Researcher: How does a nanobody grip a site where greasy and aromatic side chains lie among charged ones? The target is the peptidase C39 domain of LktB, the leukotoxin translocation ATP-binding protein of Mannheimia haemolytica.

Target: MEANHQRNDLGLVALTMLAQYHNISLNPEEIKHKFDLDGKGLSLTSWLLAAKSLALKAKHIKKEISRLHLVNLPALVWQDNGKHFLLVKVDTDNNRYLTYNLEQDAPQILSQDEFEACYQGQLILV

Starting nanobody: QVQLQESGGGLVQAGGSLRLSCTTSGFTSSNILVSWFRQAPGEEREFVGAIIWRNGRTYYADSVKGRFTISRDNAKNTFYLQMNSLKTEDTAVYYCAAGNLFENWPADEDEYEYWGQGTQVTVSS

Predicted starting complex, target first:
């Protein structure tokens, strides 16, 4: 496996994991070949097209932190700098967020302050 | 049917070691958490540690760090809890549990869907 190339595109990593969560297998190299048009990872548009090609119903939205408890999770938190992560669960009673750090390949529990420091307001719902 | 079964419990002297097994069947995804919990008489069930099936990353409660190690044998669908330097306060019924990696708080027992029956570990002084 050429894991270093796959790990550097967190969008492709997220798509692979979210597809599997929805019981859809994919070949990451095939997706990269078809949709990574400039070799710099999936753009937002290419991500949505790749998801559509897999019959995943994906929707890009903007959502305020105060309303994240209302969205279907897990969801992809889209970051303009490419440091995407998954939002897995929101605990409003304790102001904490269960995320999946795609770069570290591990769950993280973020405090309100930590989540506010990184969340840019964009999600892809799947 | 998803099933978990613990084994390997018993009586051991303080300072000793014991290895527990959690044999799993019926799972269709590797995006799962397999966790160990324990419950001493009259106490709440407490998180011991967890392993992510897909990548083998482990997590431990502070009370067992450096003494307990979780590992896996994918060929046998079995997860292990190696307990070293045992103390009398480690006496408990030990449970393995499993849940979806993208639905669960790792240390929160209420979030796990599947549980084994438990195995007794008794550490004598």
């Amino acid at each position: 496996m050429e894991a270093n190339h796959q790990r550097n595109d967190l969008g492709l990593v997220a798509l692979t994991m979210l597809a599997q969560y929805h019981n859809i297998s994919l070949n990451p190299e095939e997706i990269k070949h078809k949709f990574d048009l400039d070799g710099k990872g999936l753009s937002l548009t290419s991500w949505l097209l790749a998801a559509k090609s897999l019959a995943l119903k994906a929707k890009h939205i903007k959502k305020e932190i105060s309303r994240l408890h209302l969205v279907n999770l897990p969801a992809l938190v889209w970051q303009d700098n490419g440091k995407h992560f998954l939002l897995v669960k929101v605990d409003t009673d304790n102001n904490r967020y269960l995320t999946y750090n795609l770069e570290q390949d591990a769950p993280q529990i973020l405090s309100q302050d930590e989540f506010e420091a990184c969340y840019q307001g964009q999600l892809i719902l799947v | 049917q998803v099933q978990l079964q613990e084994s390997g419990g018993g009586l051991v002297q303080a300072g000793g070691s014991l290895r527990l097994s959690c044999t799993t069947s019926g799972f269709t995804s590797s995006n799962i958490l397999v966790s160990w919990f324990r419950q001493a008489p009259g106490e709440e069930r407490e998180f011991v540690g967890a392993i992510i099936w897909r990548n083998g990353r482990t997590y431990y409660a502070d009370s067992v760090k450096g003494r307990f190690t979780i590992s896996r044998d994918n060929a046998k669908n079995t997860f292990y809890l190696q307990m070293n330097s045992l103390k009398t306060e480690d006496t408990a019924v030990y449970y393995c549990a499993a849940g979806n990696l993208f639905e669960n708080w790792p240390a929160d027992e209420d979030e796990y869907e599947y549980w084994g029956q438990g195995t007794q570990v008794t550490v004598s002084s």

Modeller: It must cover the nonpolar surface without stranding polar groups. Initially, CDR3 residues Phe102 and Trp105 rest on separate patches, around target Tyr21 and Leu98, while CDR2 meets target Gln104 through Pro107. Numbering is sequential along each chain, with no antibody scheme. All structures and binding effects here are computed, and none is tested experimentally.

Researcher: Should Asn31Thr, Tyr59Leu and Trp105Met together count as a gain-of-binding mutant?

Modeller: No, it is predicted to lose binding. In the starting design, these residues respectively hydrogen-bond to target Gln20, touch target Pro107 and cover the Leu98 patch. The mutant has no reliable modelled position, so the cause is unclear.

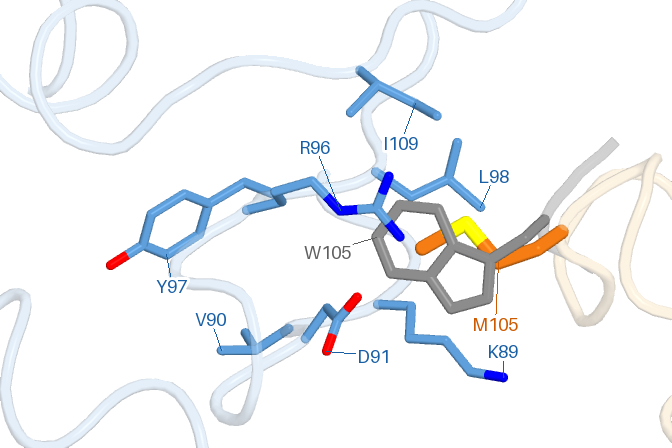
Binder edit Trp105Met near target Lys89, Leu98 and Ile109, with the old side chain gray, the new orange and target residues blue. Throughout, dashed lines are the polar contacts of just the one model drawn; a bond that most other predictions lack is treated as absent in the text.

Researcher: Is Phe102Leu a help, a hindrance or neither?

Modeller: A predicted help, and it becomes the incumbent. Leucine keeps target Met17, Tyr21, Pro74 and Leu86, giving up Tyr100. Binder Ser30 gains a hydrogen bond to target Gln20, and binder Leu101 reaches target Pro107. A smaller hydrophobe may let the loops settle better.

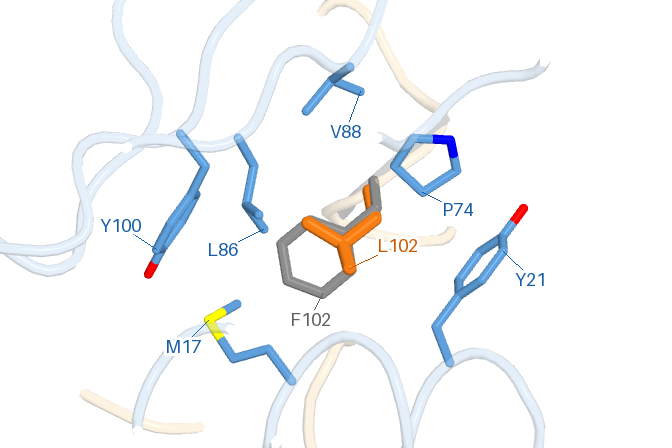
Phe102Leu among target Met17, Tyr21, Pro74 and Leu86.

Researcher: If I introduce Ile52Arg, Leu101Ile and Trp105Phe, does binding go down?

Modeller: Yes, predicted binding drops sharply. The original residues contact target Pro107, Tyr100 and the Leu98 patch. The mutant cannot be placed with confidence, and no single edit can be blamed.

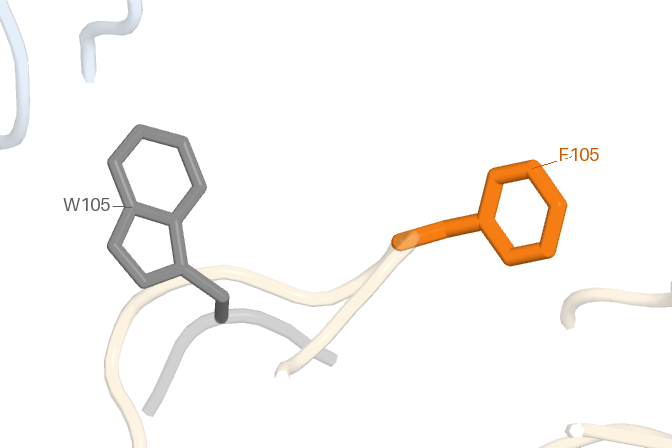
Trp105Phe, with the old binder laid onto the new pose and no target residue close enough to draw.

Researcher: What is the net effect of Asn31Thr, Arg54His and Leu101Met?

Modeller: Essentially none is predicted, so the incumbent stays. Binder Arg54 has a salt bridge to target Asp105 and a hydrogen bond to Tyr100; histidine still hydrogen-bonds to that aspartate, which may suffice. Binder position 31 remains marginal, methionine keeps target Tyr100 but loses Pro107, and binder Leu102 loses target Met17.

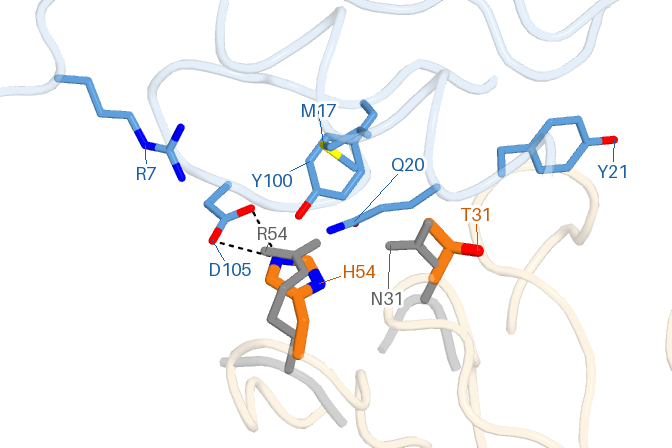
Arg54His and Asn31Thr near target Met17, Gln20, Tyr100 and Asp105.

Researcher: What's the binding verdict on Asn104Gly with Trp105Phe?

Modeller: Favorable: stronger predicted binding, and both carry forward. Phenylalanine retains target Lys89, Asp91, Arg96, Leu98 and Ile109, dropping Tyr97. Glycine, like asparagine, only grazes the target, while binder Leu102 now reaches target Tyr100. Backbone freedom or the smaller ring could improve the fit.

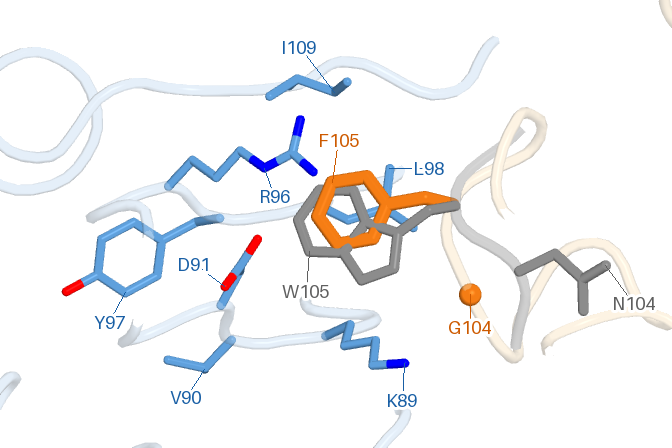
Trp105Phe and Asn104Gly near target Lys89, Arg96, Leu98 and Ile109.

Researcher: Would Arg54Ser bind less well than the incumbent?

Modeller: Yes, less well in the model. Serine escapes the like charge of target Arg7 and makes a backbone hydrogen bond with target Met1, but forfeits the Asp105 salt bridge and Tyr100 hydrogen bond. Binder Ile52 also leaves target Pro107. The losses apparently outweigh the relief.

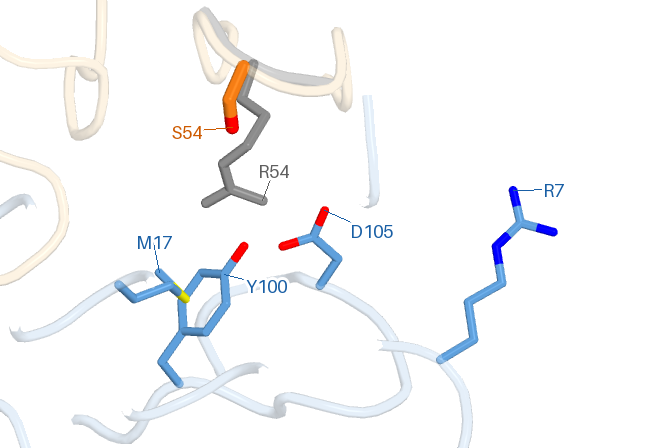
Arg54Ser near target Arg7, Tyr100 and Asp105.

Researcher: Should Leu101Ile alone be considered a gain-of-binding mutant?

Modeller: No, it is predicted to be neutral and is not kept. Isoleucine holds target Tyr100 and loses Pro107, while binder Arg57 gains a hydrogen bond to the target's Asp105 backbone. Either isomer seems to serve.

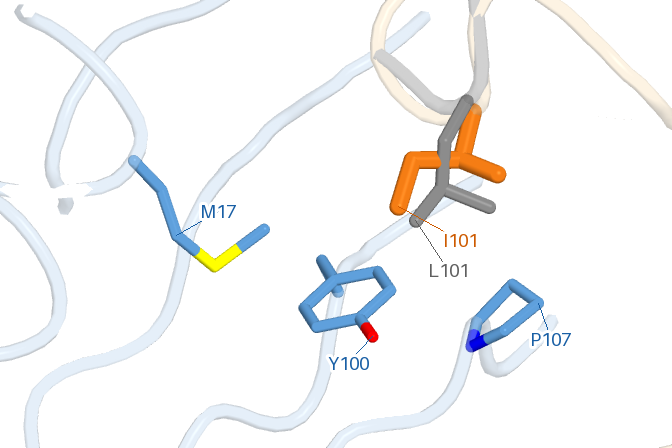
Leu101Ile beside target Met17, Tyr100 and Pro107.

Researcher: Your verdict on Ser29Asn, Leu101Ile and Glu103Arg: help, hindrance or neither?

Modeller: A help, by prediction, giving a new incumbent. The contacts don't explain it. Binder position 29 still only brushes target Gln20, isoleucine again loses target Pro107, and arginine surrenders glutamate's hydrogen bond and packing with target Tyr21. Isoleucine's neutrality alone points to the other edits or the combination.

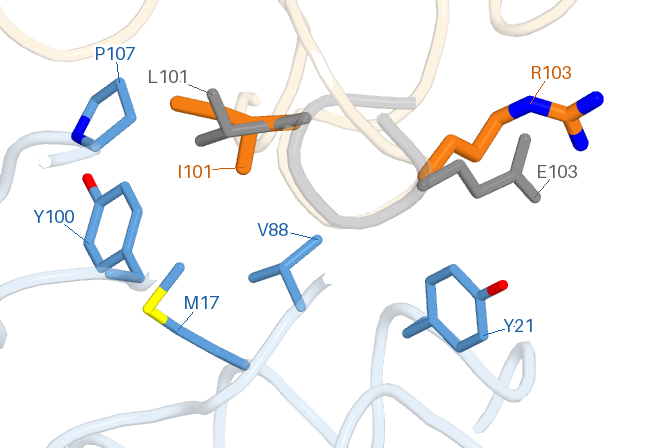
Leu101Ile and Glu103Arg near target Tyr21, Val88, Tyr100 and Pro107.

Researcher: So if I introduce Ile52Lys, Arg57Asn and Tyr59Leu, does binding fall?

Modeller: Yes, computed binding falls steeply. Lysine keeps target Pro107, but binder position 59 lets go of it, and position 57 loses target Ala106 and its hydrogen bond to the Gln104 backbone. Binder Asn55 also loses a hydrogen bond to target Asp105. The shorter side chains may loosen CDR2's hold.

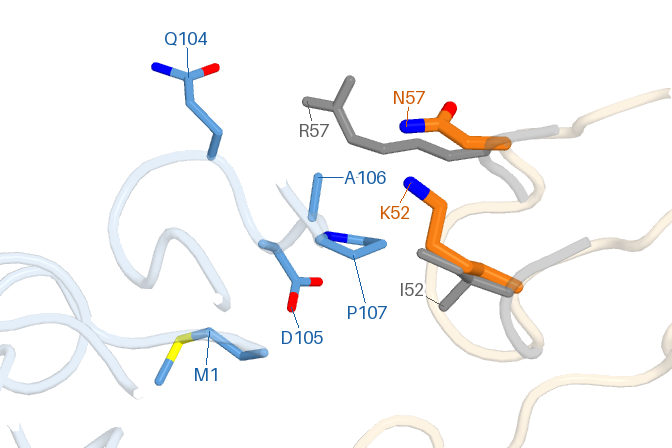
Ile52Lys and Arg57Asn along target Gln104, Asp105, Ala106 and Pro107.

Researcher: What is the net effect of giving the incumbent Ile52His, Asp110Ser and Glu111Asp?

Modeller: A slight predicted gain, and all are kept. Histidine trades packing against target Pro107 for a light touch on Tyr100, while binder Ile101 picks up that proline. Binder Asp111 preserves the salt bridge to target Lys89, and position 110 remains unengaged. Hydrogen bonds to target Gln20 and Tyr100 disappear, so the gain has no obvious source.

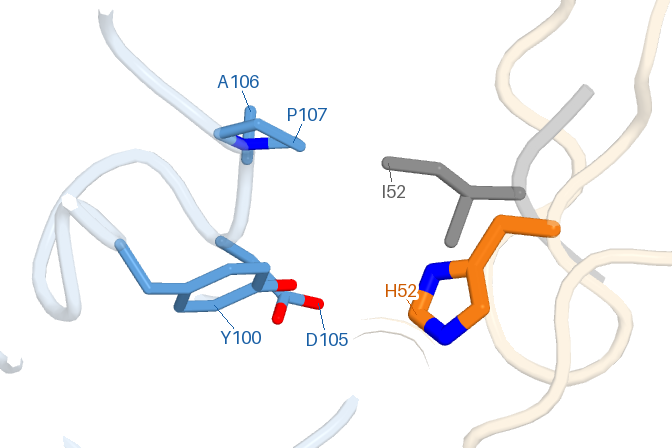
Ile52His near target Tyr100, Asp105 and Pro107.

Researcher: What's the verdict on Arg103Phe?

Modeller: Unfavorable: weaker predicted binding. The ring lies against target Tyr21, which arginine only skims, so added contact is no guarantee of improvement. This position may prefer a polar side chain.

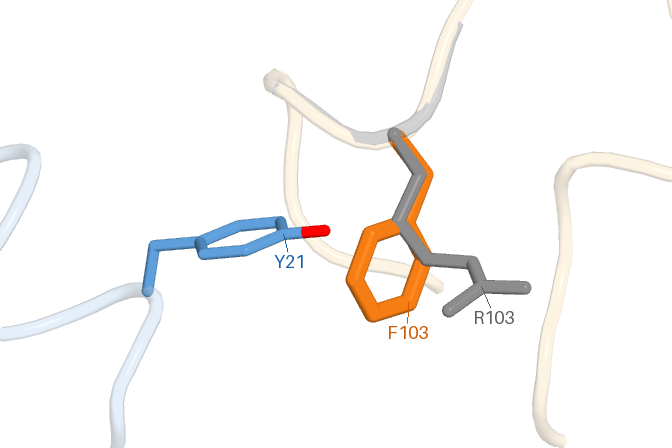
Arg103Phe beside target Tyr21.

Researcher: Would Leu33Val with Pro106Ile bind less well than the incumbent?

Modeller: No, it is expected to bind slightly better, and it takes over. Neither old residue has a lasting target contact in the incumbent, nor does valine. Isoleucine grazes target Pro107, and binder Asn31 recovers its hydrogen bond to target Gln20, suggesting an indirect effect on loop shape.

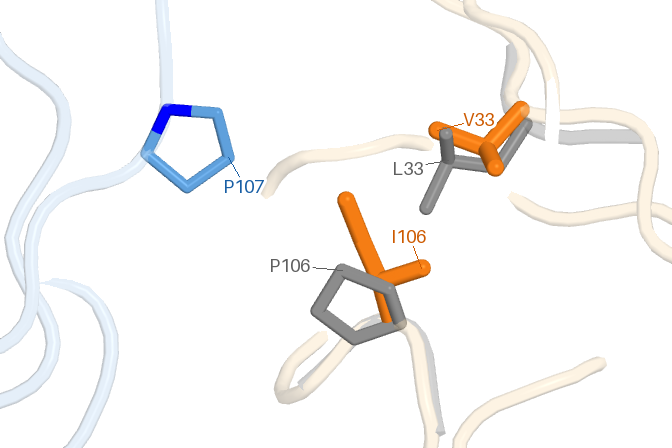
Pro106Ile and Leu33Val with target Pro107.

Researcher: Is Trp53Leu with Glu113Gln a gain-of-binding mutant?

Modeller: No, modelled binding is about the same, and the incumbent stands. Neither position engages the target consistently before or after, which probably explains the indifference.

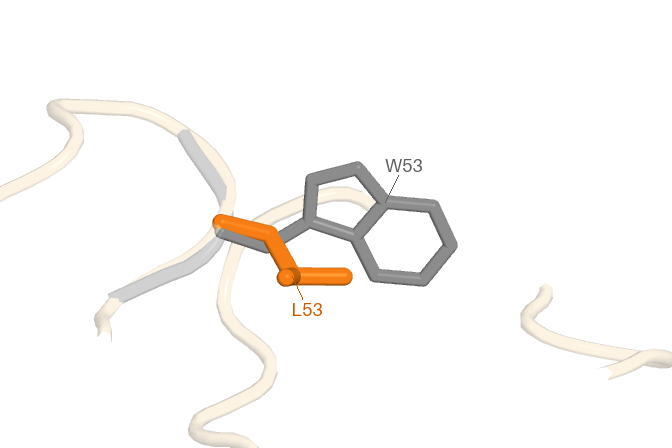
Trp53Leu, with no target residue near enough to draw.

Researcher: Is Ser30Gly with Arg54Ser a help, a hindrance or neither?

Modeller: A predicted hindrance. Binder position 30 has no stable contact either way, but serine at 54 again abandons the salt bridge to target Asp105, and binder Arg57 loses that aspartate's backbone. This agrees with Arg54Ser alone.

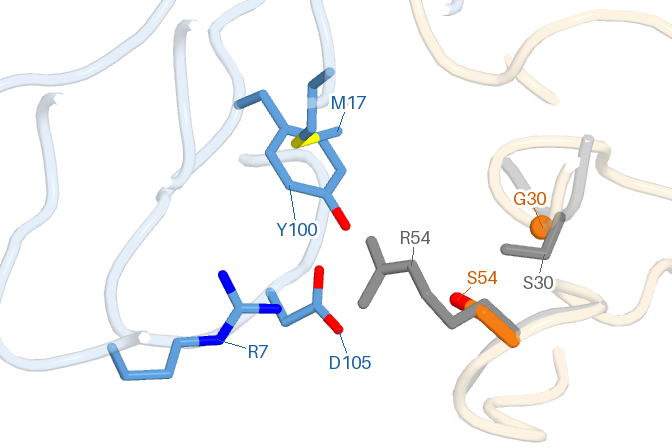
Arg54Ser and Ser30Gly with target Arg7, Met17, Tyr100 and Asp105.

Researcher: If I introduce Gly104Val and Ile106Trp, does binding go down?

Modeller: Yes, the predicted drop is large. Tryptophan presses against target Pro107, which isoleucine only brushes, while valine loses glycine's faint contacts. Binder Phe105 gains neighbours, but binder Asn29, Asn31 and Asn55 lose interactions with target Gln20, Met17 and Asp105 respectively. Added bulk may shift the whole nanobody.

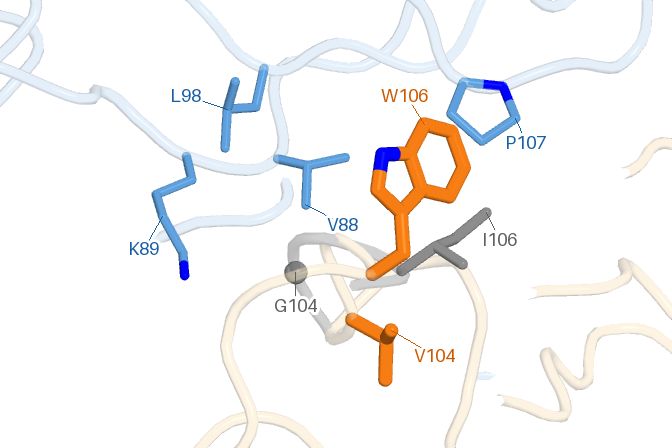
Gly104Val and Ile106Trp near target Val88, Lys89, Leu98 and Pro107.

Researcher: Which design comes out best?

Modeller: The one carrying Ser29Asn, Leu33Val, Ile52His, Leu101Ile, Phe102Leu, Glu103Arg, Asn104Gly, Trp105Phe, Pro106Ile, Asp110Ser and Glu111Asp. It is predicted to bind far better than the start, with a confidently modelled interface.

Final nanobody: QVQLQESGGGLVQAGGSLRLSCTTSGFTNSNIVVSWFRQAPGEEREFVGAIHWRNGRTYYADSVKGRFTISRDNAKNTFYLQMNSLKTEDTAVYYCAAGNILRGFIADESDYEYWGQGTQVTVSS

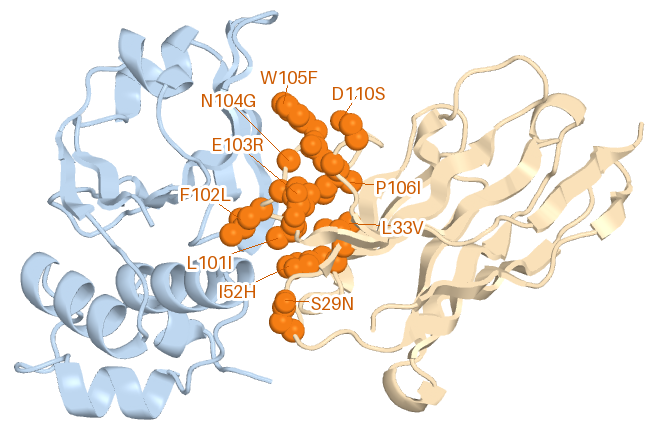
The final complex, target pale blue and binder pale orange, with side chains that differ from the start as orange spheres.

Researcher: What does this target want from a binder?

Modeller: The predictions favor moderately sized hydrophobes in CDR3: leucine over phenylalanine at 102 against target Met17, Tyr21, Pro74 and Leu86; isoleucine or leucine at 101 against target Tyr100; and phenylalanine at 105, paired with glycine at 104, over target Leu98 and Ile109.

Around that core they favor polar partners: binder Arg54, Asn55 and Arg57 for target Asp105 and the nearby backbone, binder Asn31 for target Gln20, and an acid at binder 111 for target Lys89.

In the binder, they disfavor serine at 54 and phenylalanine at 103. On evidence from combined edits only, they also disfavor enlarging 104 and 106 together, lysine or arginine at 52, and shortening 57 and 59.